The target is a group-specific protein from the Bacillus cereus group, possibly just one domain of it: MEIEALIVQPKEDVLICNLPCTLEVFEGVLGGNVSLMDLPYGYVLICKENKGKQINKVILKRNIEDTFIVVKKDGETGSVMGVKEEKDLLVDIFSKEHIVEEDFDVLVNVLC

The starting nanobody, numbered sequentially along the chain rather than by an antibody scheme: EVQLVESGGGLVQAGGSLRLSCVASGITISDSLLAWYRQPPGNERDWVATIYEDFEIYADSVKGRFTVSRDNAKNTLYLQMNSLEPEDTATYYCWDGTANIWGQGTLVTVSS

Modelled complex:
């Protein structure tokens, strides 16, 4: 089963890619064990457990280093799922270098 | 039968270059998530680089020296390794993350 996810590399345009939704694939993309960070509205940031040398973004007052993946989490099951119609808004959000909680508020118009 | 077969390994002096190939059979790699890993003698298998669609990601230790690429017409994944160092000595494996299949490996030895 494939999902749409955002791939966010340092100093690169944000990409939307179809990925198999498995731990092995997320580890393969990021090159190691992964950690998850919860984001507003049920989104999840997947990053490498061991930090790299290059700061990518500052998100919710945290330095996020190296490439990361953005997906959505099902509120009922906790399972990872793909982003959907709102993906272009997510690209806009994650194109910023500093991302605060209020930047996610643009999603309210789509989610309602 | 689905296979990945690496080739191009060998003995090279420090500062030299090699190009590794990974030929897929029984599967089409054009839409696959593909990676190179390496296993130094007596050590764990380490991630080297990943390529998928429009992005490439490299381990910090090889960034700027190694380039991953693919040729969809030849169903082949490549790793161009430049400025080789003794620490690059390892068996190099290709991995198709979409199918979760590994190659058998090709040995690279970098002498000082």
């Amino acid at each position: 089963m494939e999902i749409e996810a955002l791939i966010v590399q340092p100093k690169e345009d944000v990409l939307i890619c179809n990925l198999p939704c498995t731990l092995e694939v997320f580890e393969g993309v990021l090159g190691g064990n992964v950690s998850l960070m919860d984001l507003p509205y049920g989104y999840v940031l997947i990053c490498k457990e061991n930090k790299g040398k290059q700061i990518n973004k500052v998100i919710l007052k945290r330095n996020i280093e190296d490439t990361f993946i953005v997906v959505k989490k099902d509120g009922e099951t906790g399972s990872v799922m793909g982003v959907k119609e709102e993906k272009d808004l997510l690209v806009d959000i994650f194109s910023k270098e500093h991302i605060v909680e209020e930047d996610f508020d643009v999603l309210v118009n789509v989610l309602c | 039968e689905v296979q990945l077969v690496e080739s191009g390994g060998g003995l090279v002096q420090a500062g030299g270059s090699l190009r590794l190939s990974c030929v897929a059979s029984g599967i089409t790699i054009s839409d696959s998530l593909l990676a190179w890993y390496r296993q130094p003698p007596g050590n764990e298998r380490d991630w080297v680089a990943t390529i998928y669609e429009d992005f490439e990601i490299y381990a910090d230790s090889v960034k700027g020296r190694f380039t991953v690429s693919r040729d969809n017409a030849k169903n082949t994944l490549y790793l161009q390794m430049n400025s080789l160092e003794p620490e690059d000595t390892a068996t190099y494996y290709c991995w198709d993350g979409t199918a979760n299949i590994w190659g058998q490996g090709t040995l690279v030895t970098v002498s000082s």

All structures and binding changes here are a computer model's predictions, and none has been observed in an experiment.

The first variant makes the change Y52S in the nanobody's CDR2, and it ranks lower than the starting design. A large aromatic side chain gives way to a small hydroxyl-bearing one. The model cannot place either version reliably on the target, so there are no trustworthy contacts to explain the drop. The starting sequence remains the working design.

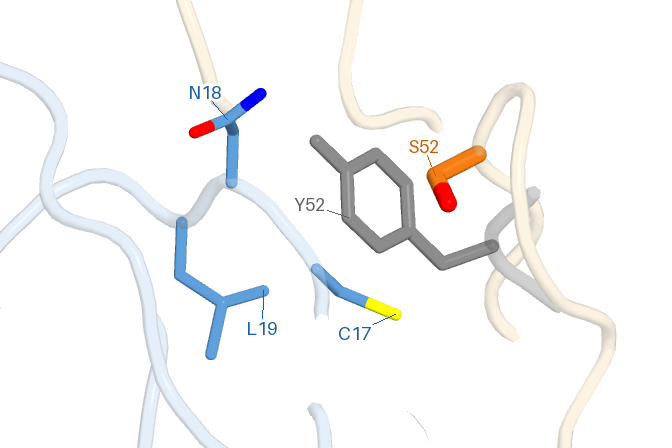
Y52S beside the target's Cys17, Asn18 and Leu19, with the old side chain in gray, the new one in orange and target residues in blue. Each close-up shows one of several predicted models, with close polar atoms joined by dashes; the text counts only contacts that most of the models share.

Next comes Y52Q together with G97N in CDR3, and predicted affinity is lower. One change swaps a ring for a flexible amide, and the other adds a side chain where glycine had none. The binding mode is still uncertain, so the loss has no structural explanation and cannot be assigned to either change. Both are dropped.

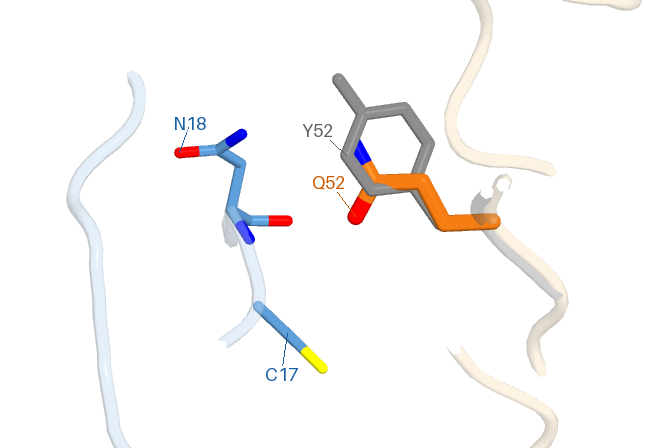
Y52Q near the target's Cys17 and Asn18, with the old binder laid onto the new pose.

With F55V, also in CDR2, computed binding goes down. Valine keeps the position hydrophobic but offers much less surface than phenylalanine. That could matter, though with neither sequence docked convincingly it is only a guess. Phe55 stays.

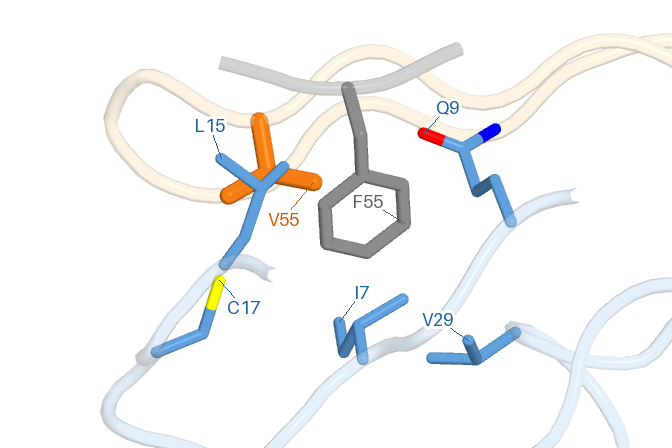
F55V with the target's Ile7, Gln9, Leu15, Cys17 and Val29.

Changing CDR2 by I57N gives a far better predicted binder. The model now settles on a definite complex, in which Asn57 hydrogen-bonds to the backbone of the target's Val29, a helix residue. An amide can make that bond and isoleucine's hydrocarbon side chain cannot, so it plausibly helps fix the loop in place. In this pose the nanobody's Phe55 rests against the target's Ile7, Gln9 and Val29, while its Tyr52 lies along the strand from Cys17 to Leu19. This becomes the working design.

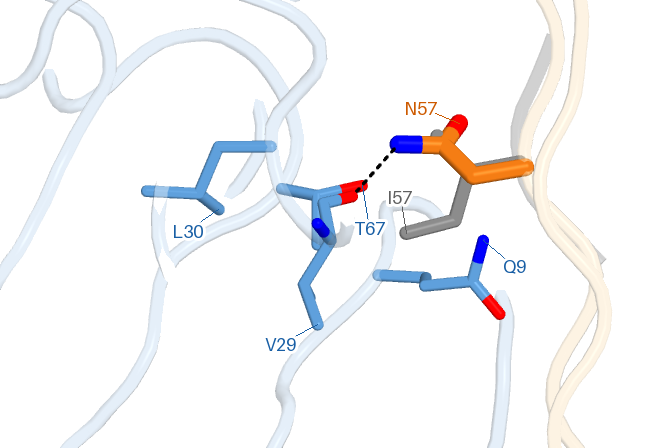
I57N among the target's Gln9, Val29, Leu30 and Thr67.

The pair E56T and N57T ranks far lower than the working design. Before the changes, Glu56 makes a backbone hydrogen bond to the target's Gln9 and Asn57 holds the Val29 backbone. Afterward, no reliable complex is predicted. Threonine can form hydrogen bonds, but it is shorter than asparagine and branches close to the main chain, so it may not reach the same partner. Since the neighbor changes too, that remains an inference. Neither change is kept.

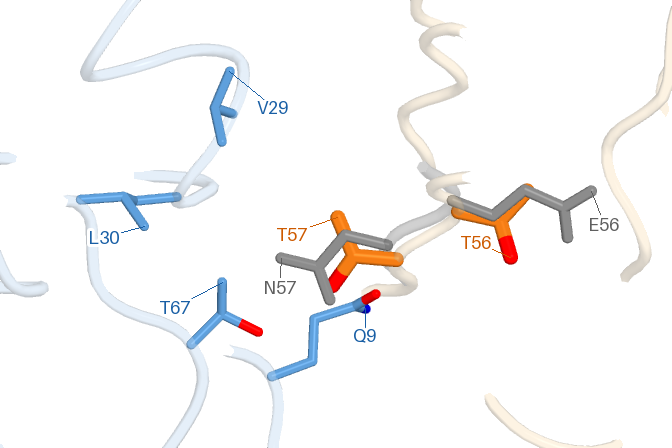
N57T and E56T near the target's Gln9, Val29, Leu30 and Thr67.

For Y52F with F55W, the predicted effect is strongly negative. Tyr52 in the working design presses against the target's Cys17, Asn18 and Leu19 and hydrogen-bonds to the Asn18 backbone. Phenylalanine keeps the ring but lacks the hydroxyl, and tryptophan may be too bulky for the space Phe55 fills between the target's Ile7, Gln9 and Val29. Either could account for the model losing track of the pose, and both are discarded.

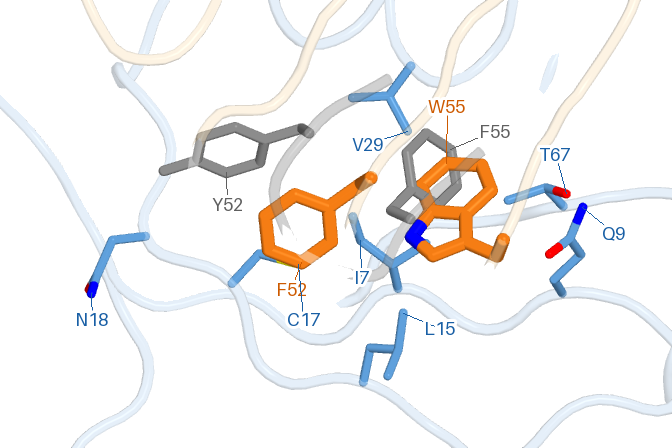
F55W and Y52F with the target's Ile7, Gln9, Leu15, Cys17, Asn18, Val29 and Thr67.

F55V is tried again, now with Asn57 present, and computed binding goes down sharply. This time there is an interface to reason from. The phenyl ring covers the target's Ile7, Gln9 and Val29, linking strand and helix, and with valine the complex is no longer well defined. A short side chain probably cannot span this largely hydrophobic patch. The working design keeps Phe55.

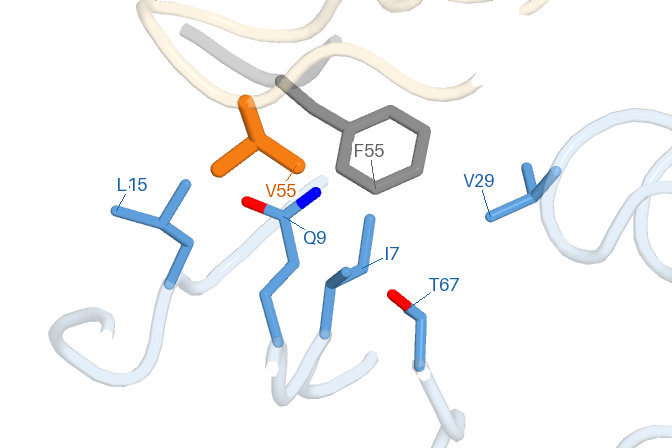
F55V facing the target's Ile7, Gln9, Leu15, Val29 and Thr67.

Combining L33V in CDR1 with G97E in CDR3 makes a much poorer predicted binder. Leu33 only grazes the target's Leu19, Val25 and Val29, and Gly97 just brushes Val25, yet the variant has no dependable placement. Light contact evidently does not guarantee that positions are free to change. Glutamate may crowd the target's helix and bring negative charge near its Glu24, or valine may leave a gap. The two effects cannot be separated, and the pair is dropped.

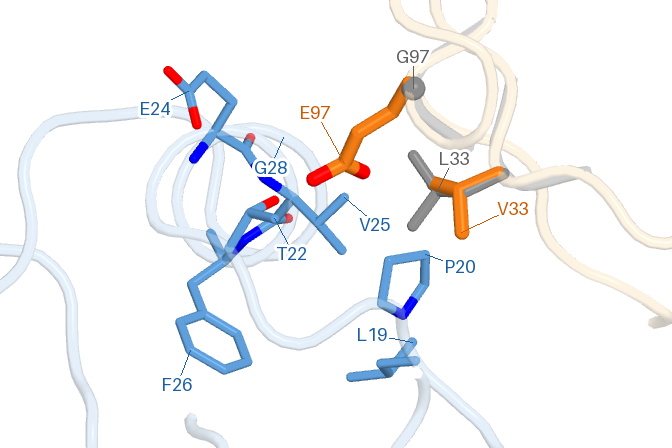
G97E and L33V near the target's Leu19, Pro20, Glu24, Val25 and Gly28, with the variant laid onto the earlier design's pose.

The single CDR2 change E53L ranks lower. The pose survives, and leucine makes the same marginal contact with the target's Cys17 that glutamate does, so the contacts do not explain the result. One possibility is that this position mostly faces solvent, where a hydrophobic side chain has little to bury. Glu53 stays.

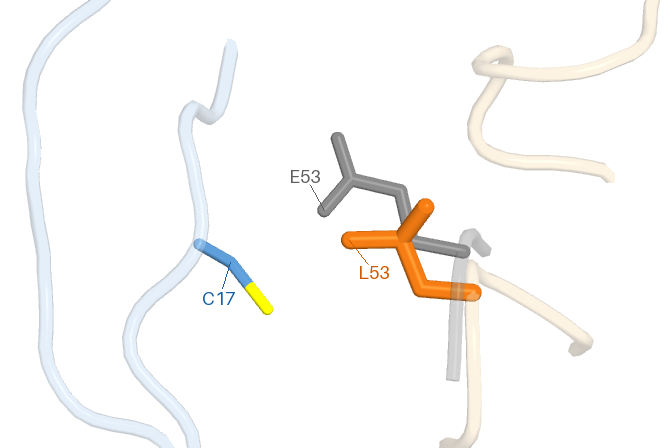
E53L next to the target's Cys17.

When F55Y is paired with N57I, predicted affinity is far lower. Tyrosine adds a hydroxyl to the ring that sits on the target's Ile7, Gln9 and Val29, while isoleucine removes the amide that bonds to the Val29 backbone. The docking becomes uncertain again. Reversing I57N could be enough to cause this, so the variant says little about tyrosine itself. The working design is unchanged.

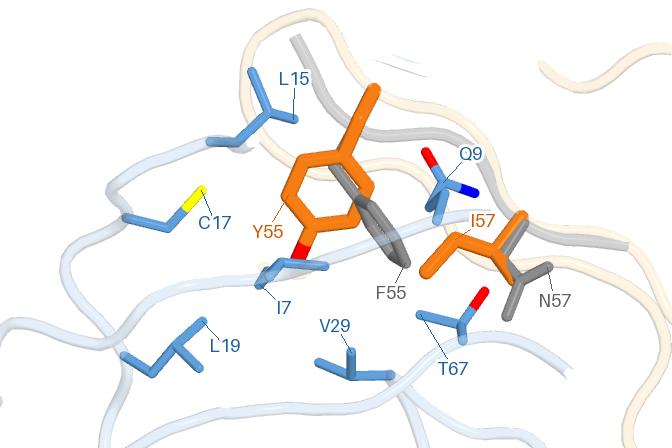
F55Y and N57I with the target's Ile7, Gln9, Leu15 and Val29, the variant laid onto the earlier design's pose.

Y52E on its own has a large negative predicted effect. The tyrosine's contact with the target's Cys17, Asn18 and Leu19 and its bond to the Asn18 backbone give way to an unresolved binding mode. Glutamate has no flat ring to lay against the strand, and its charged carboxylate cannot donate a hydrogen bond, which may be what this spot requires. Tyr52 is retained.

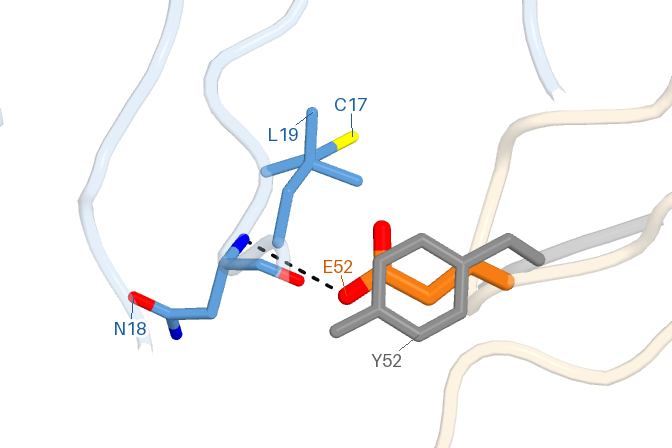
Y52E alongside the target's Cys17, Asn18 and Leu19.

A variant with both L33K and Y52E ranks far below the working design. Lysine puts a positive charge where leucine skims the target's hydrophobic Leu19, Val25 and Val29, and the tyrosine on the strand is again removed. No convincing complex emerges. Because Y52E already causes a large drop alone, all we learn about lysine is that it does not rescue the design. Neither change goes forward.

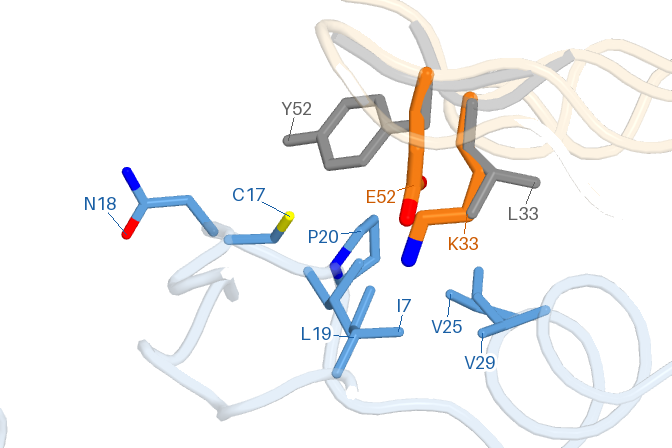
L33K and Y52E near the target's Cys17, Asn18, Leu19, Val25 and Val29, with the variant laid onto the earlier design's pose.

With F55L, computed binding falls steeply. Leucine is a common stand-in for phenylalanine, but here the contacts with the target's Ile7, Gln9 and Val29 are replaced by a pose the model cannot pin down. Taken with the valine result, this suggests that hydrophobicity is not enough and that the patch needs the reach and flat face of the ring. Phe55 stays.

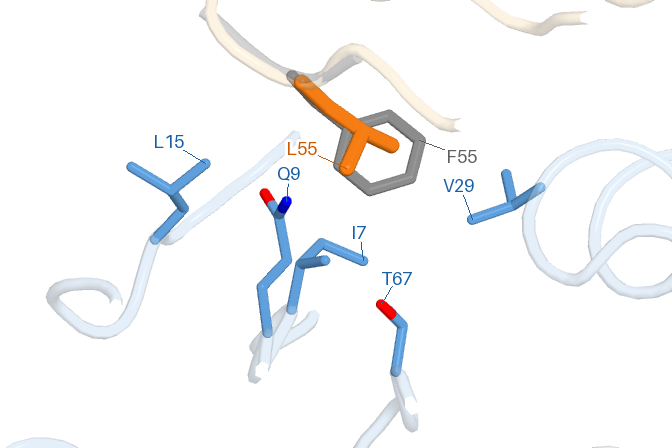
F55L facing the target's Ile7, Gln9, Leu15, Val29 and Thr67.

E56I in CDR2 plus T98N in CDR3 gives a better predicted binder. Ile56 keeps the hydrogen bond to the target's Gln9, which makes sense for a bond formed by the main chain. Asn98 preserves threonine's contact with the target's Pro20 and adds a hydrogen bond to its Glu2. That bond is the visible gain, but removing a negative charge near an acidic target could also help, and neither change is tested alone. Both enter the working design.

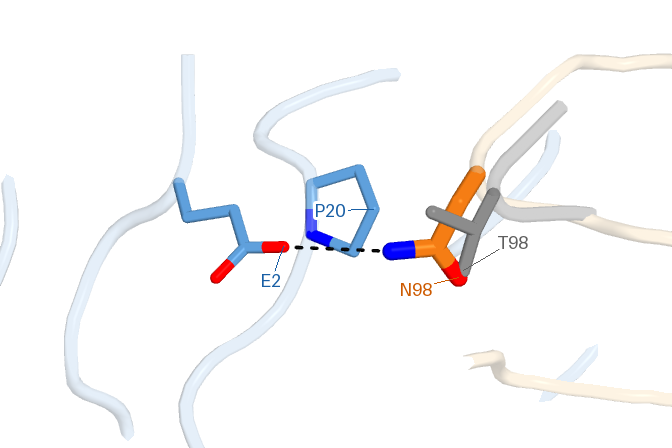
T98N with the target's Glu2 and Pro20.

Making Y52N and N57I together sends predicted affinity far lower. A pose is still predicted, so the rearrangement can be followed. Asn52 makes only faint contact with the target's Cys17, Asn18 and Leu19 and lacks the Asn18 backbone bond. Ile57 leans on the target's Gln9 instead of bonding to Val29. Elsewhere in the loop, Ile56 loses its bond to Gln9, Phe55 leaves Gln9 and picks up Cys17 and Leu19, and Asp54 also meets Cys17. The loop appears to slide without its hydrogen bonds, and the new contacts do not compensate. Both changes are dropped.

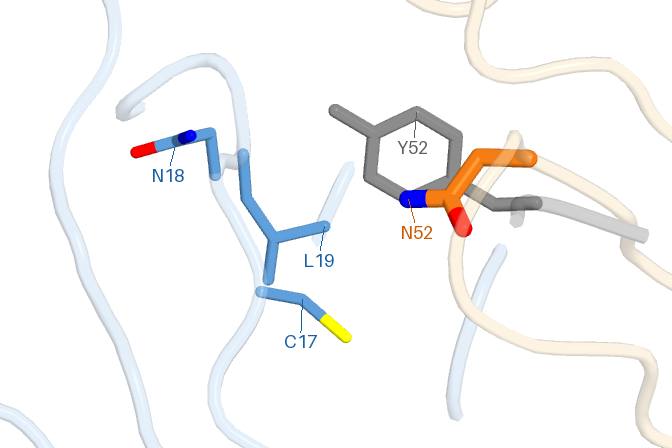
Y52N beside the target's Cys17, Asn18 and Leu19.

The combination of F55W and N57T is a far poorer predicted binder. In the working design, Phe55 nestles among the target's Ile7, Gln9, Leu15 and Val29, and Asn57 bonds to the Val29 backbone. With a larger ring and a shorter polar side chain, the model finds no clear fit. Each change has appeared in another pair with a large loss, but neither has been isolated, so the blame stays undivided. The working design stands.

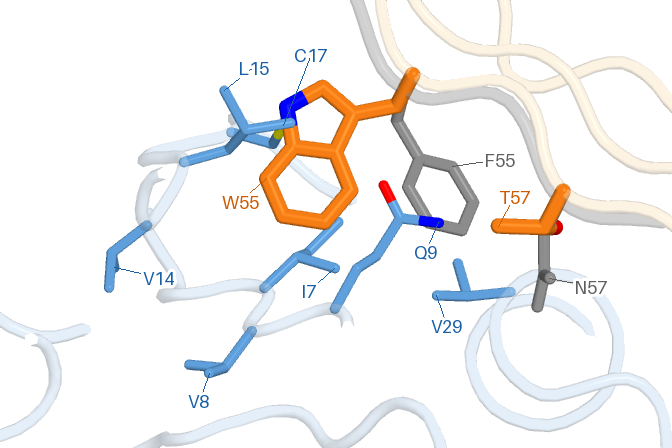
F55W and N57T near the target's Ile7, Gln9, Leu15 and Val29, with the variant laid onto the earlier design's pose.

For Y52H with D54E, computed binding goes up. His52 has less contact with the target's strand than tyrosine, resting on Cys17 alone, but it keeps the hydrogen bond to the Asn18 backbone. Like tyrosine, it combines a flat ring with a hydrogen-bond donor. Glu54, one methylene longer than aspartate, turns a glancing contact with the target's Leu15 into a proper one. Either change or both could supply the gain, and both are carried forward.

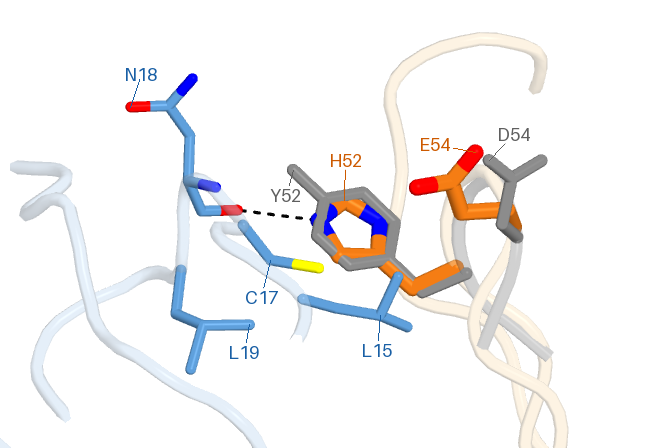
Y52H and D54E with the target's Leu15, Cys17, Asn18 and Leu19.

That variant is the best design overall. It carries Y52H, D54E, E56I, I57N and T98N, ranks far above the start, and has an interface the model predicts with confidence: EVQLVESGGGLVQAGGSLRLSCVASGITISDSLLAWYRQPPGNERDWVATIHEEFINYADSVKGRFTVSRDNAKNTLYLQMNSLEPEDTATYYCWDGNANIWGQGTLVTVSS

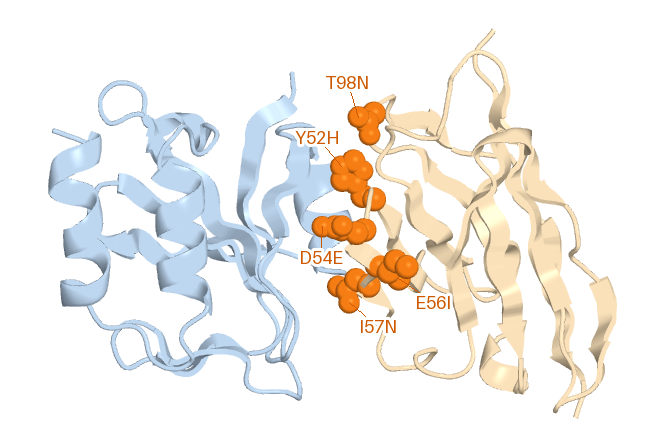
The whole final complex, with the target in pale blue, the binder in pale orange and side chains that differ from the start as orange spheres.

For this target, the predictions favor a CDR2 that combines hydrogen bonds to the target's backbone with a well-fitted aromatic ring. The clearest preferences are asparagine at binder position 57, bonding to the Val29 backbone, and phenylalanine at 55, covering Ile7, Gln9, Leu15 and Val29. Position 52 does best with a ring that can also bond to the Asn18 backbone, such as histidine or tyrosine. Position 56 holds Gln9 through its main chain and accepts glutamate or isoleucine. Glu54 reaching Leu15 and Asn98 reaching Glu2 and Pro20 are also favored, though each arrives as half of a pair.

Other binder residues complete the modelled interface without having been varied. Framework Trp47 and CDR2 Thr50 both hydrogen-bond to the backbone of the target's Gly28, Trp47 also lies against Gly31, and CDR3 Trp95 rests on the helix at Glu24 and Val25.

The predictions argue against smaller aliphatic side chains at 55, isoleucine at 57, glutamate at 52 and leucine at 53. Tryptophan or tyrosine at 55, threonine at 57 and the replacements tried at 33 and 97 appear only in pairs that rank lower, so they call for caution on weaker evidence.